Q: The target is a VbhA antitoxin domain-containing protein from Sphingomonadales.

Its sequence: MLDDWELWAAAQQVIKQHGAKAPTHVAQRIGELAAAGDLDGVQTWREIAERIDQLMDYRTGRPLSRQ

The starting binder, a 94-residue minibinder: MSKKAKSLLKVLKKARKEFKKEAREYRKNGDGEDDEAEEAFSKAIFKINMLLQRLESKGDEALAEVVEELATLIVQYAKYFTPPLFAIIANFLA

In silico complex, binder last:
Amino acid sequence: MLDDWELWAAAQQVIKQHGAKAPTHVAQRIGELAAAGDLDGVQTWREIAERIDQLMDYRTGRPLSRQ
Amino acid sequence: MSKKAKSLLKVLKKARKEFKKEAREYRKNGDGEDDEAEEAFSKAIFKINMLLQRLESKGDEALAEVVEELATLIVQYAKYFTPPLFAIIANFLA
């Protein structure tokens, strides 16, 4: 299990590497882990995704699906 | 419409069905005190309905837009997606 700071660092790295494609990358990664039966990996990436959603909404001002 | 657009319709309908099922099970097993989860299920279903309407109305013209918004939904609602649904969506995206 990653610590909170590690989860934030991972989220920032995904955004840095993938930019606008970060959601697509996350969706592919989670699905690969789910298909492999790696449920711990799925949970880790759910937590990373939550942080990506916060960072992209505040940092870039780009709309992720709003309420 | 194309085979890929028809497949995306099926994926979106399955995601909507799973979220509706989870929302009903949440209400049945809980006392309705956790508004955050119920709100999240309702918002996810609303957004899926909007994607379905857009795809049904525009067909292949909306395909790329709907795919990108589906990926965004996965990020925004990852906590509420089931592992089988993640796998189905990832296979479609590949």

Where is the site?

A: On the target's helices, between about P23 and D57, where nonpolar residues lie beside charged ones such as R46 and D53. The binder meets it mainly with helices 3 and 4. All structures and binding changes here are computed, and none is confirmed by measurement.

Q: The starting binder is our first reference. Its V75, in helix 3, sits against the target's P23, V26, A49, I52 and D53. Before I order V75->Y, does it hurt binding?

A: Yes, predicted binding suffers badly. The mutant has no reliable pose. Tyrosine is probably too large for this enclosed, mostly nonpolar spot.

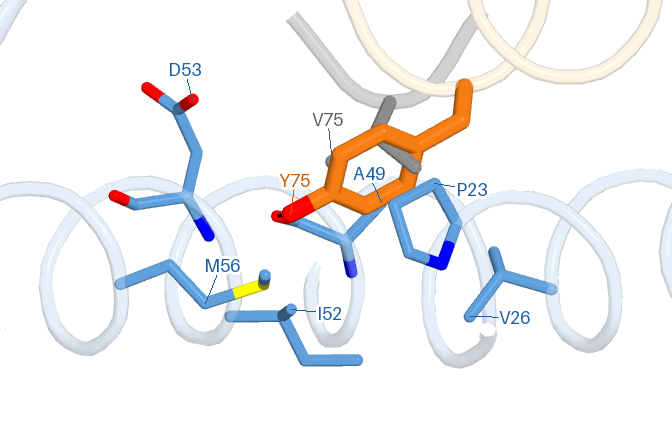
V75->Y by the target's P23, V26, A49, I52 and D53, with the old side chain gray, the new orange and target residues blue. The close-ups each come from a single predicted structure, whose polar contacts are dashed; the discussion ignores those that don't recur across predictions.

Q: K47 in helix 2 grazes the target's Q67, and L73 in helix 3 makes no lasting contact. Can K47->E with L73->Y out-bind the reference?

A: No, it is predicted to fall far short. Neither new residue holds a target contact, though the binder's T72 now rests on the target's P23. The contacts don't explain the loss.

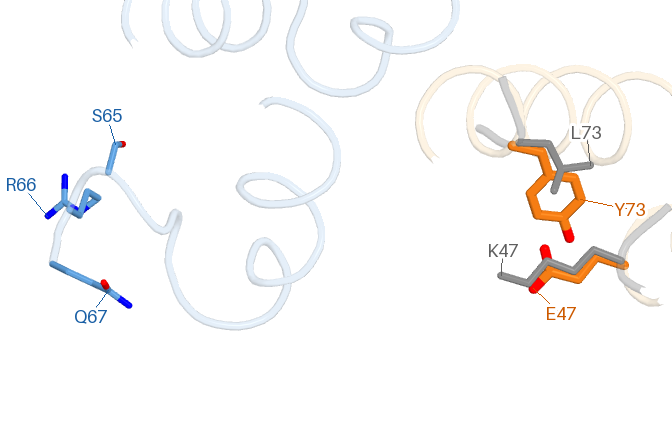
K47->E and L73->Y, with the target's S65, R66 and Q67.

Q: In helix 3, Q76 lies against the target's D53, and K79 brushes its R46. Is Q76->N with K79->W worth it?

A: Probably not; binding is predicted to fall sharply. No dependable pose emerges. Asparagine's shorter reach or tryptophan's bulk could be responsible.

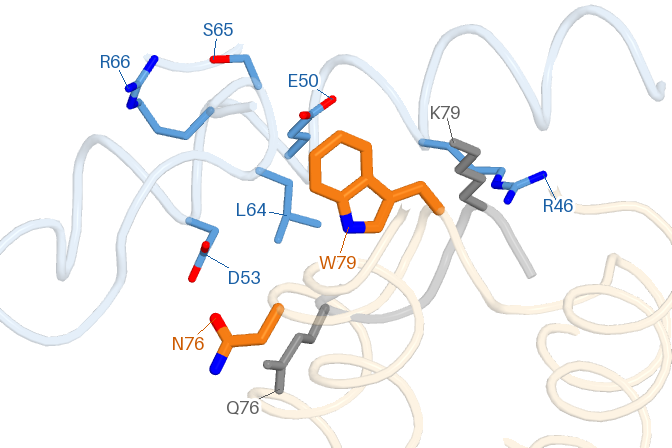
Q76->N and K79->W near the target's R46, E50 and D53.

Q: T72 in helix 3 only skims the target's P23. Would T72->I harm binding?

A: No, it is predicted to help. Isoleucine packs against the target's P23 and Y58. It keeps threonine's branching but is larger and fully nonpolar, which likely suits those rings. This mutant becomes the reference.

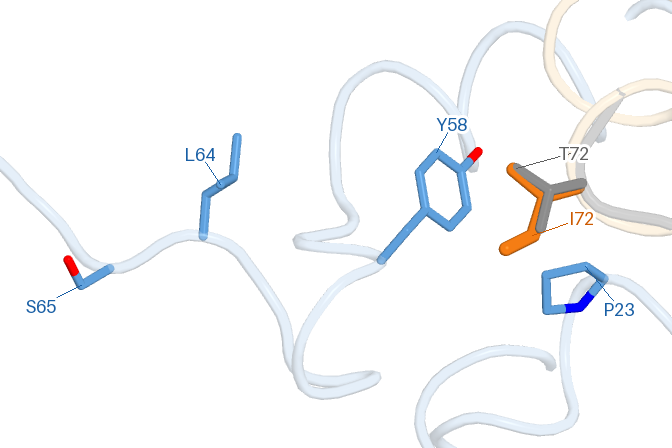
T72->I beside the target's P23 and Y58.

Q: Its neighbor A71 rests on the target's P23 and T24. Can A71->K beat the new reference?

A: No, it trails far behind in predicted binding. Its placement is uncertain. A long, charged side chain probably cannot fit where the helix comes this close.

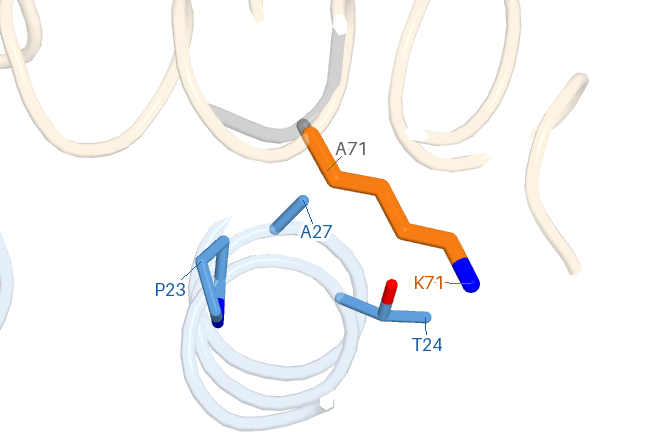
A71->K, laid onto the earlier design's pose, with the target's P23, T24 and A27.

Q: F81, in the loop between helices 3 and 4, hydrogen-bonds through its backbone to the target's R46. Is F81->L worthwhile?

A: Probably not; a large drop in binding is expected. The hydrogen bond survives, so the contacts offer no explanation. The ring may support the binder's own loop.

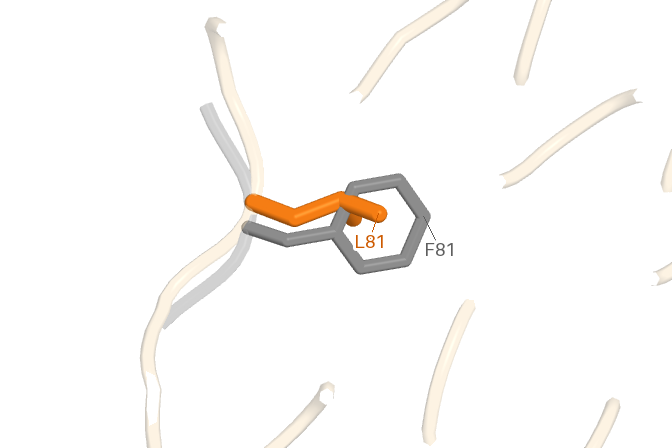
F81->L, with no target residue close enough to be drawn.

Q: F86 in helix 4 nestles against the target's I30, V42 and R46. Before I order F86->I, does it cost binding?

A: Yes, heavily, in the prediction. Isoleucine reaches only I30, and the binder's A87 loses the target's A35. The broad ring seems necessary to span this patch.

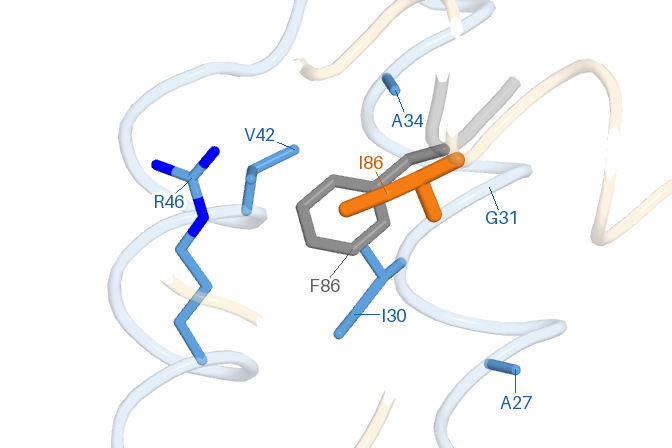
F86->I among the target's I30, V42 and R46.

Q: Take V75 again, in its mostly nonpolar spot, and K79, just touching the target's R46. Can V75->Y with K79->Y outdo the reference?

A: No, modelled binding is far weaker. There is no trustworthy pose. V75->Y does this alone, so we learn little about position 79.

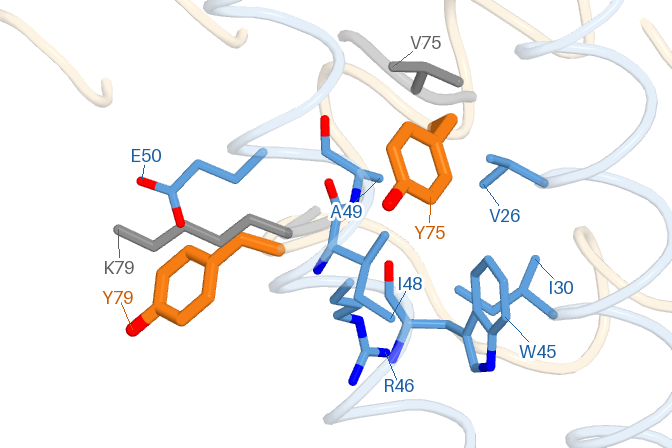
V75->Y and K79->Y, laid onto the earlier design's pose, near the target's V26, R46 and A49.

Q: I72 covers the target's P23 and Y58, and V75 shares P23. I'm thinking about I72->K with V75->A. Worth it?

A: Probably not; predicted binding drops steeply. The mutant finds no convincing pose. Lysine brings charge to a nonpolar contact and alanine may leave a cavity, but their effects cannot be separated.

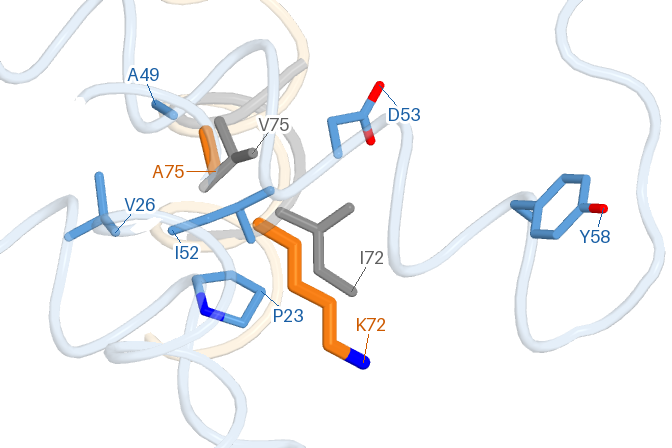
I72->K and V75->A by the target's P23, V26, I52 and Y58.

Q: Q76 now touches the target's D53 and Y58, while F86 spans its I30, V42 and R46. Does Q76->R with F86->L hurt?

A: Yes, binding is predicted to suffer. R76 forms salt bridges with the target's D53 and D57, and there are gains at its A34 and Q28. But L86 keeps only I30, and V75 loses the target's I52. Given F86->I, the missing ring is the likelier cause.

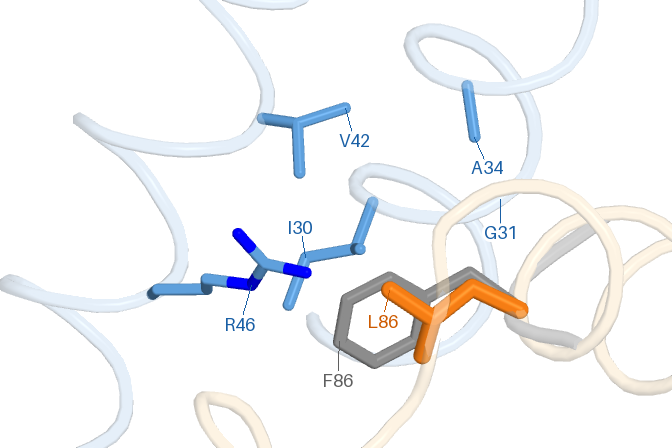
F86->L with the target's I30, V42 and R46.

Q: With Q76 still on the target's D53 and Y58, and A90 of helix 4 against its G31, can Q76->R with A90->G out-bind the reference?

A: Yes, it is predicted to. R76 again pairs with the target's D53 and D57, while G90 only grazes its A27 and G31. The binder's A87 gains the target's A34, and L93 meets its A27 and makes a backbone hydrogen bond with its Q28. Charge pairing plausibly helps, and glycine may let helix 4 settle closer, but neither mutation is tested alone. Both join I72 in the reference.

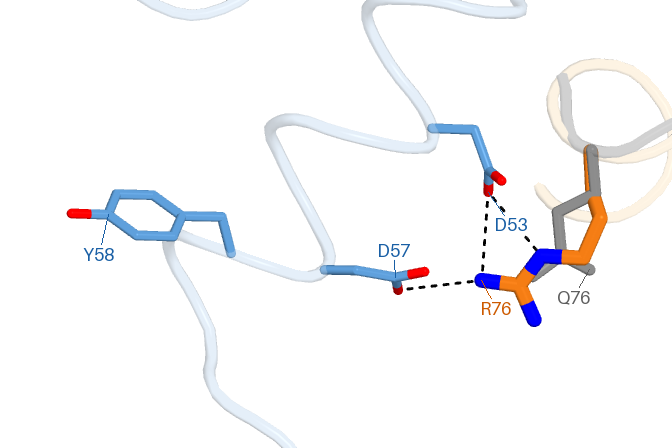
Q76->R with the target's D53, D57 and Y58.

Q: K43 in helix 2 starts out against the target's Q67 but has no stable contact in this reference. Is K43->D worth making?

A: Not for binding; essentially no change is expected. Aspartate also stays off the target, which probably explains the tolerance, although L93 loses its hydrogen bond to the target's Q28. The reference stays.

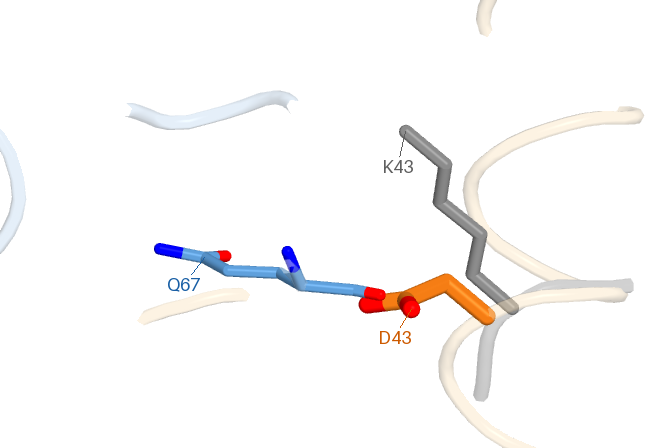
K43->D with the target's Q67.

Q: Back to F81 and its backbone bond to the target's R46. Before I order F81->W, does it weaken binding?

A: Yes, predicted binding declines. The bond again persists, leaving the loss unexplained by contacts. With both leucine and tryptophan worse, phenylalanine may simply fit the binder's loop best.

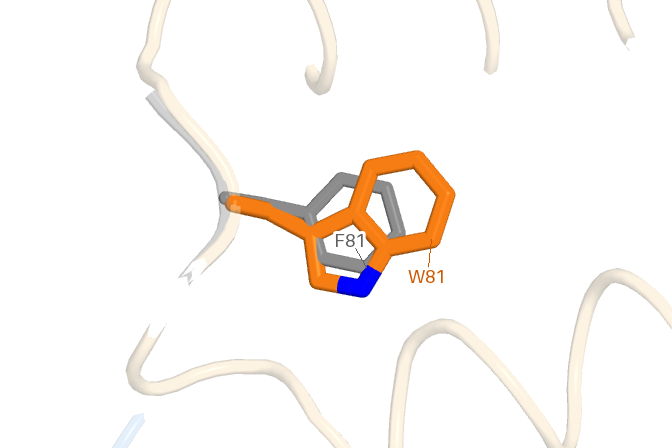
F81->W, with no target residue near enough to be shown.

Q: T82 in that loop brushes the target's R46, and A87 in helix 4 lies on its A34 and A35. Can T82->Y with A87->Y surpass the reference?

A: No, it is predicted to fall well short, by a large margin. Y82 holds no contact, Y87 only skims those alanines, and V75 loses the target's I52. Added bulk may pry the surfaces apart, though either mutation could be responsible.

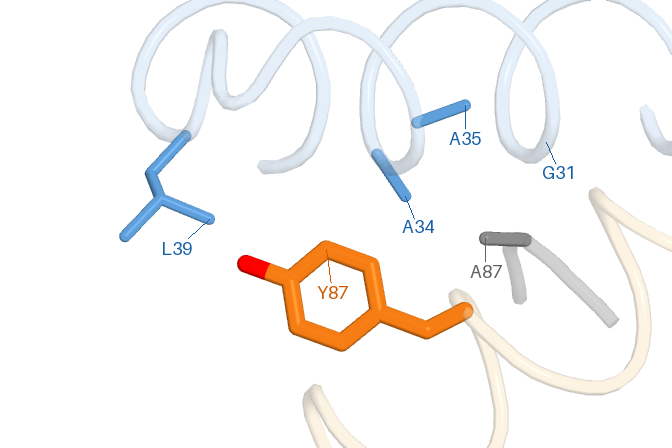
A87->Y near the target's G31, A34, A35 and L39.

Q: A94, the binder's C-terminal residue, has no regular target contact. Is A94->Q worth it?

A: Not for binding; the prediction is about the same. Glutamine just reaches the target's E32, probably too lightly to matter. It is not kept.

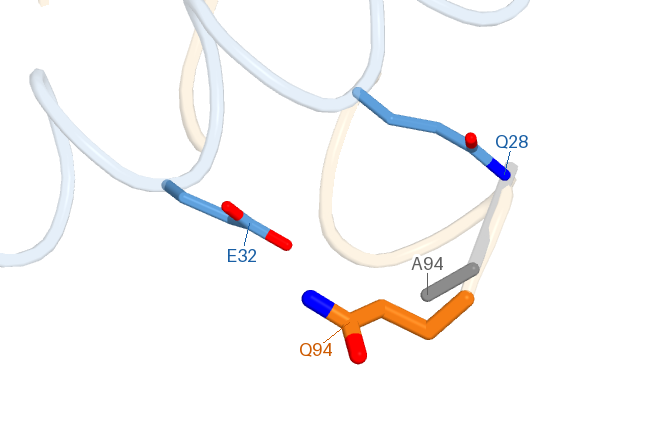
A94->Q with the target's Q28 and E32.

Q: A78 in helix 3 sits against the target's R46 and hydrogen-bonds to it through the backbone. Does A78->E hurt?

A: Yes, binding is expected to suffer. Glutamate keeps those contacts and adds the target's A49, but lies close to its E50. Repulsion between the negative charges probably outweighs the extra packing.

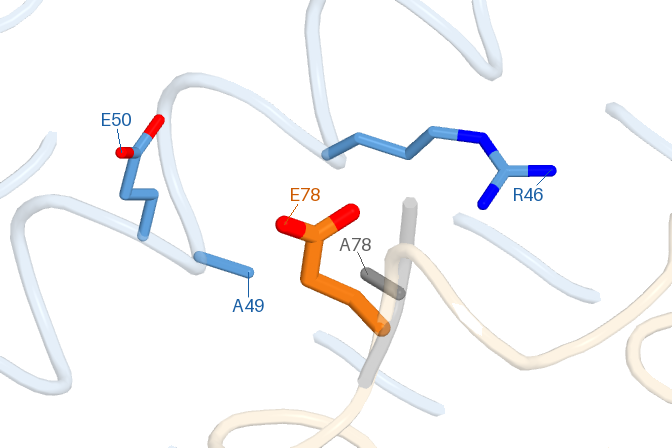
A78->E among the target's R46, A49 and E50.

Q: Which design is best overall?

A: The one carrying T72->I, Q76->R and A90->G. Its predicted binding is far better than the starting binder's, and its modelled interface is confident.

Its sequence: MSKKAKSLLKVLKKARKEFKKEAREYRKNGDGEDDEAEEAFSKAIFKINMLLQRLESKGDEALAEVVEELAILIVRYAKYFTPPLFAIIGNFLA

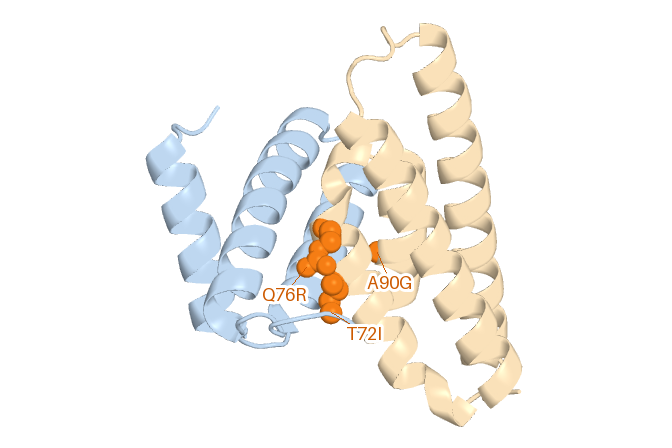
The final complex, target pale blue and binder pale orange, with side chains that differ from the start as orange spheres.

Q: So what does this target want from a binder?

A: The predictions favor closely fitted nonpolar packing with a well-placed positive charge. On binder helix 3, that means small A71 against the target's P23 and T24, nonpolar I72 on its P23, and medium-sized V75 among its P23, V26, A49 and I52. R76 complements the target's D53 and D57, though its gain comes only alongside G90.

The binder's A78 and F81 hold the target's R46 through their backbones, and both original side chains are preferred to the replacements tried. On helix 4, the predictions favor aromatic F86 across the target's I30, V42 and R46, with small residues at 87 and 90. The binder's I74, P83 and L93 add packing but are not varied.

They disfavor bulk at binder positions 71, 75 and possibly 87, losing the ring at 86, and negative charge near the target's E50. The peripheral mutations at 43 and 94 make little predicted difference.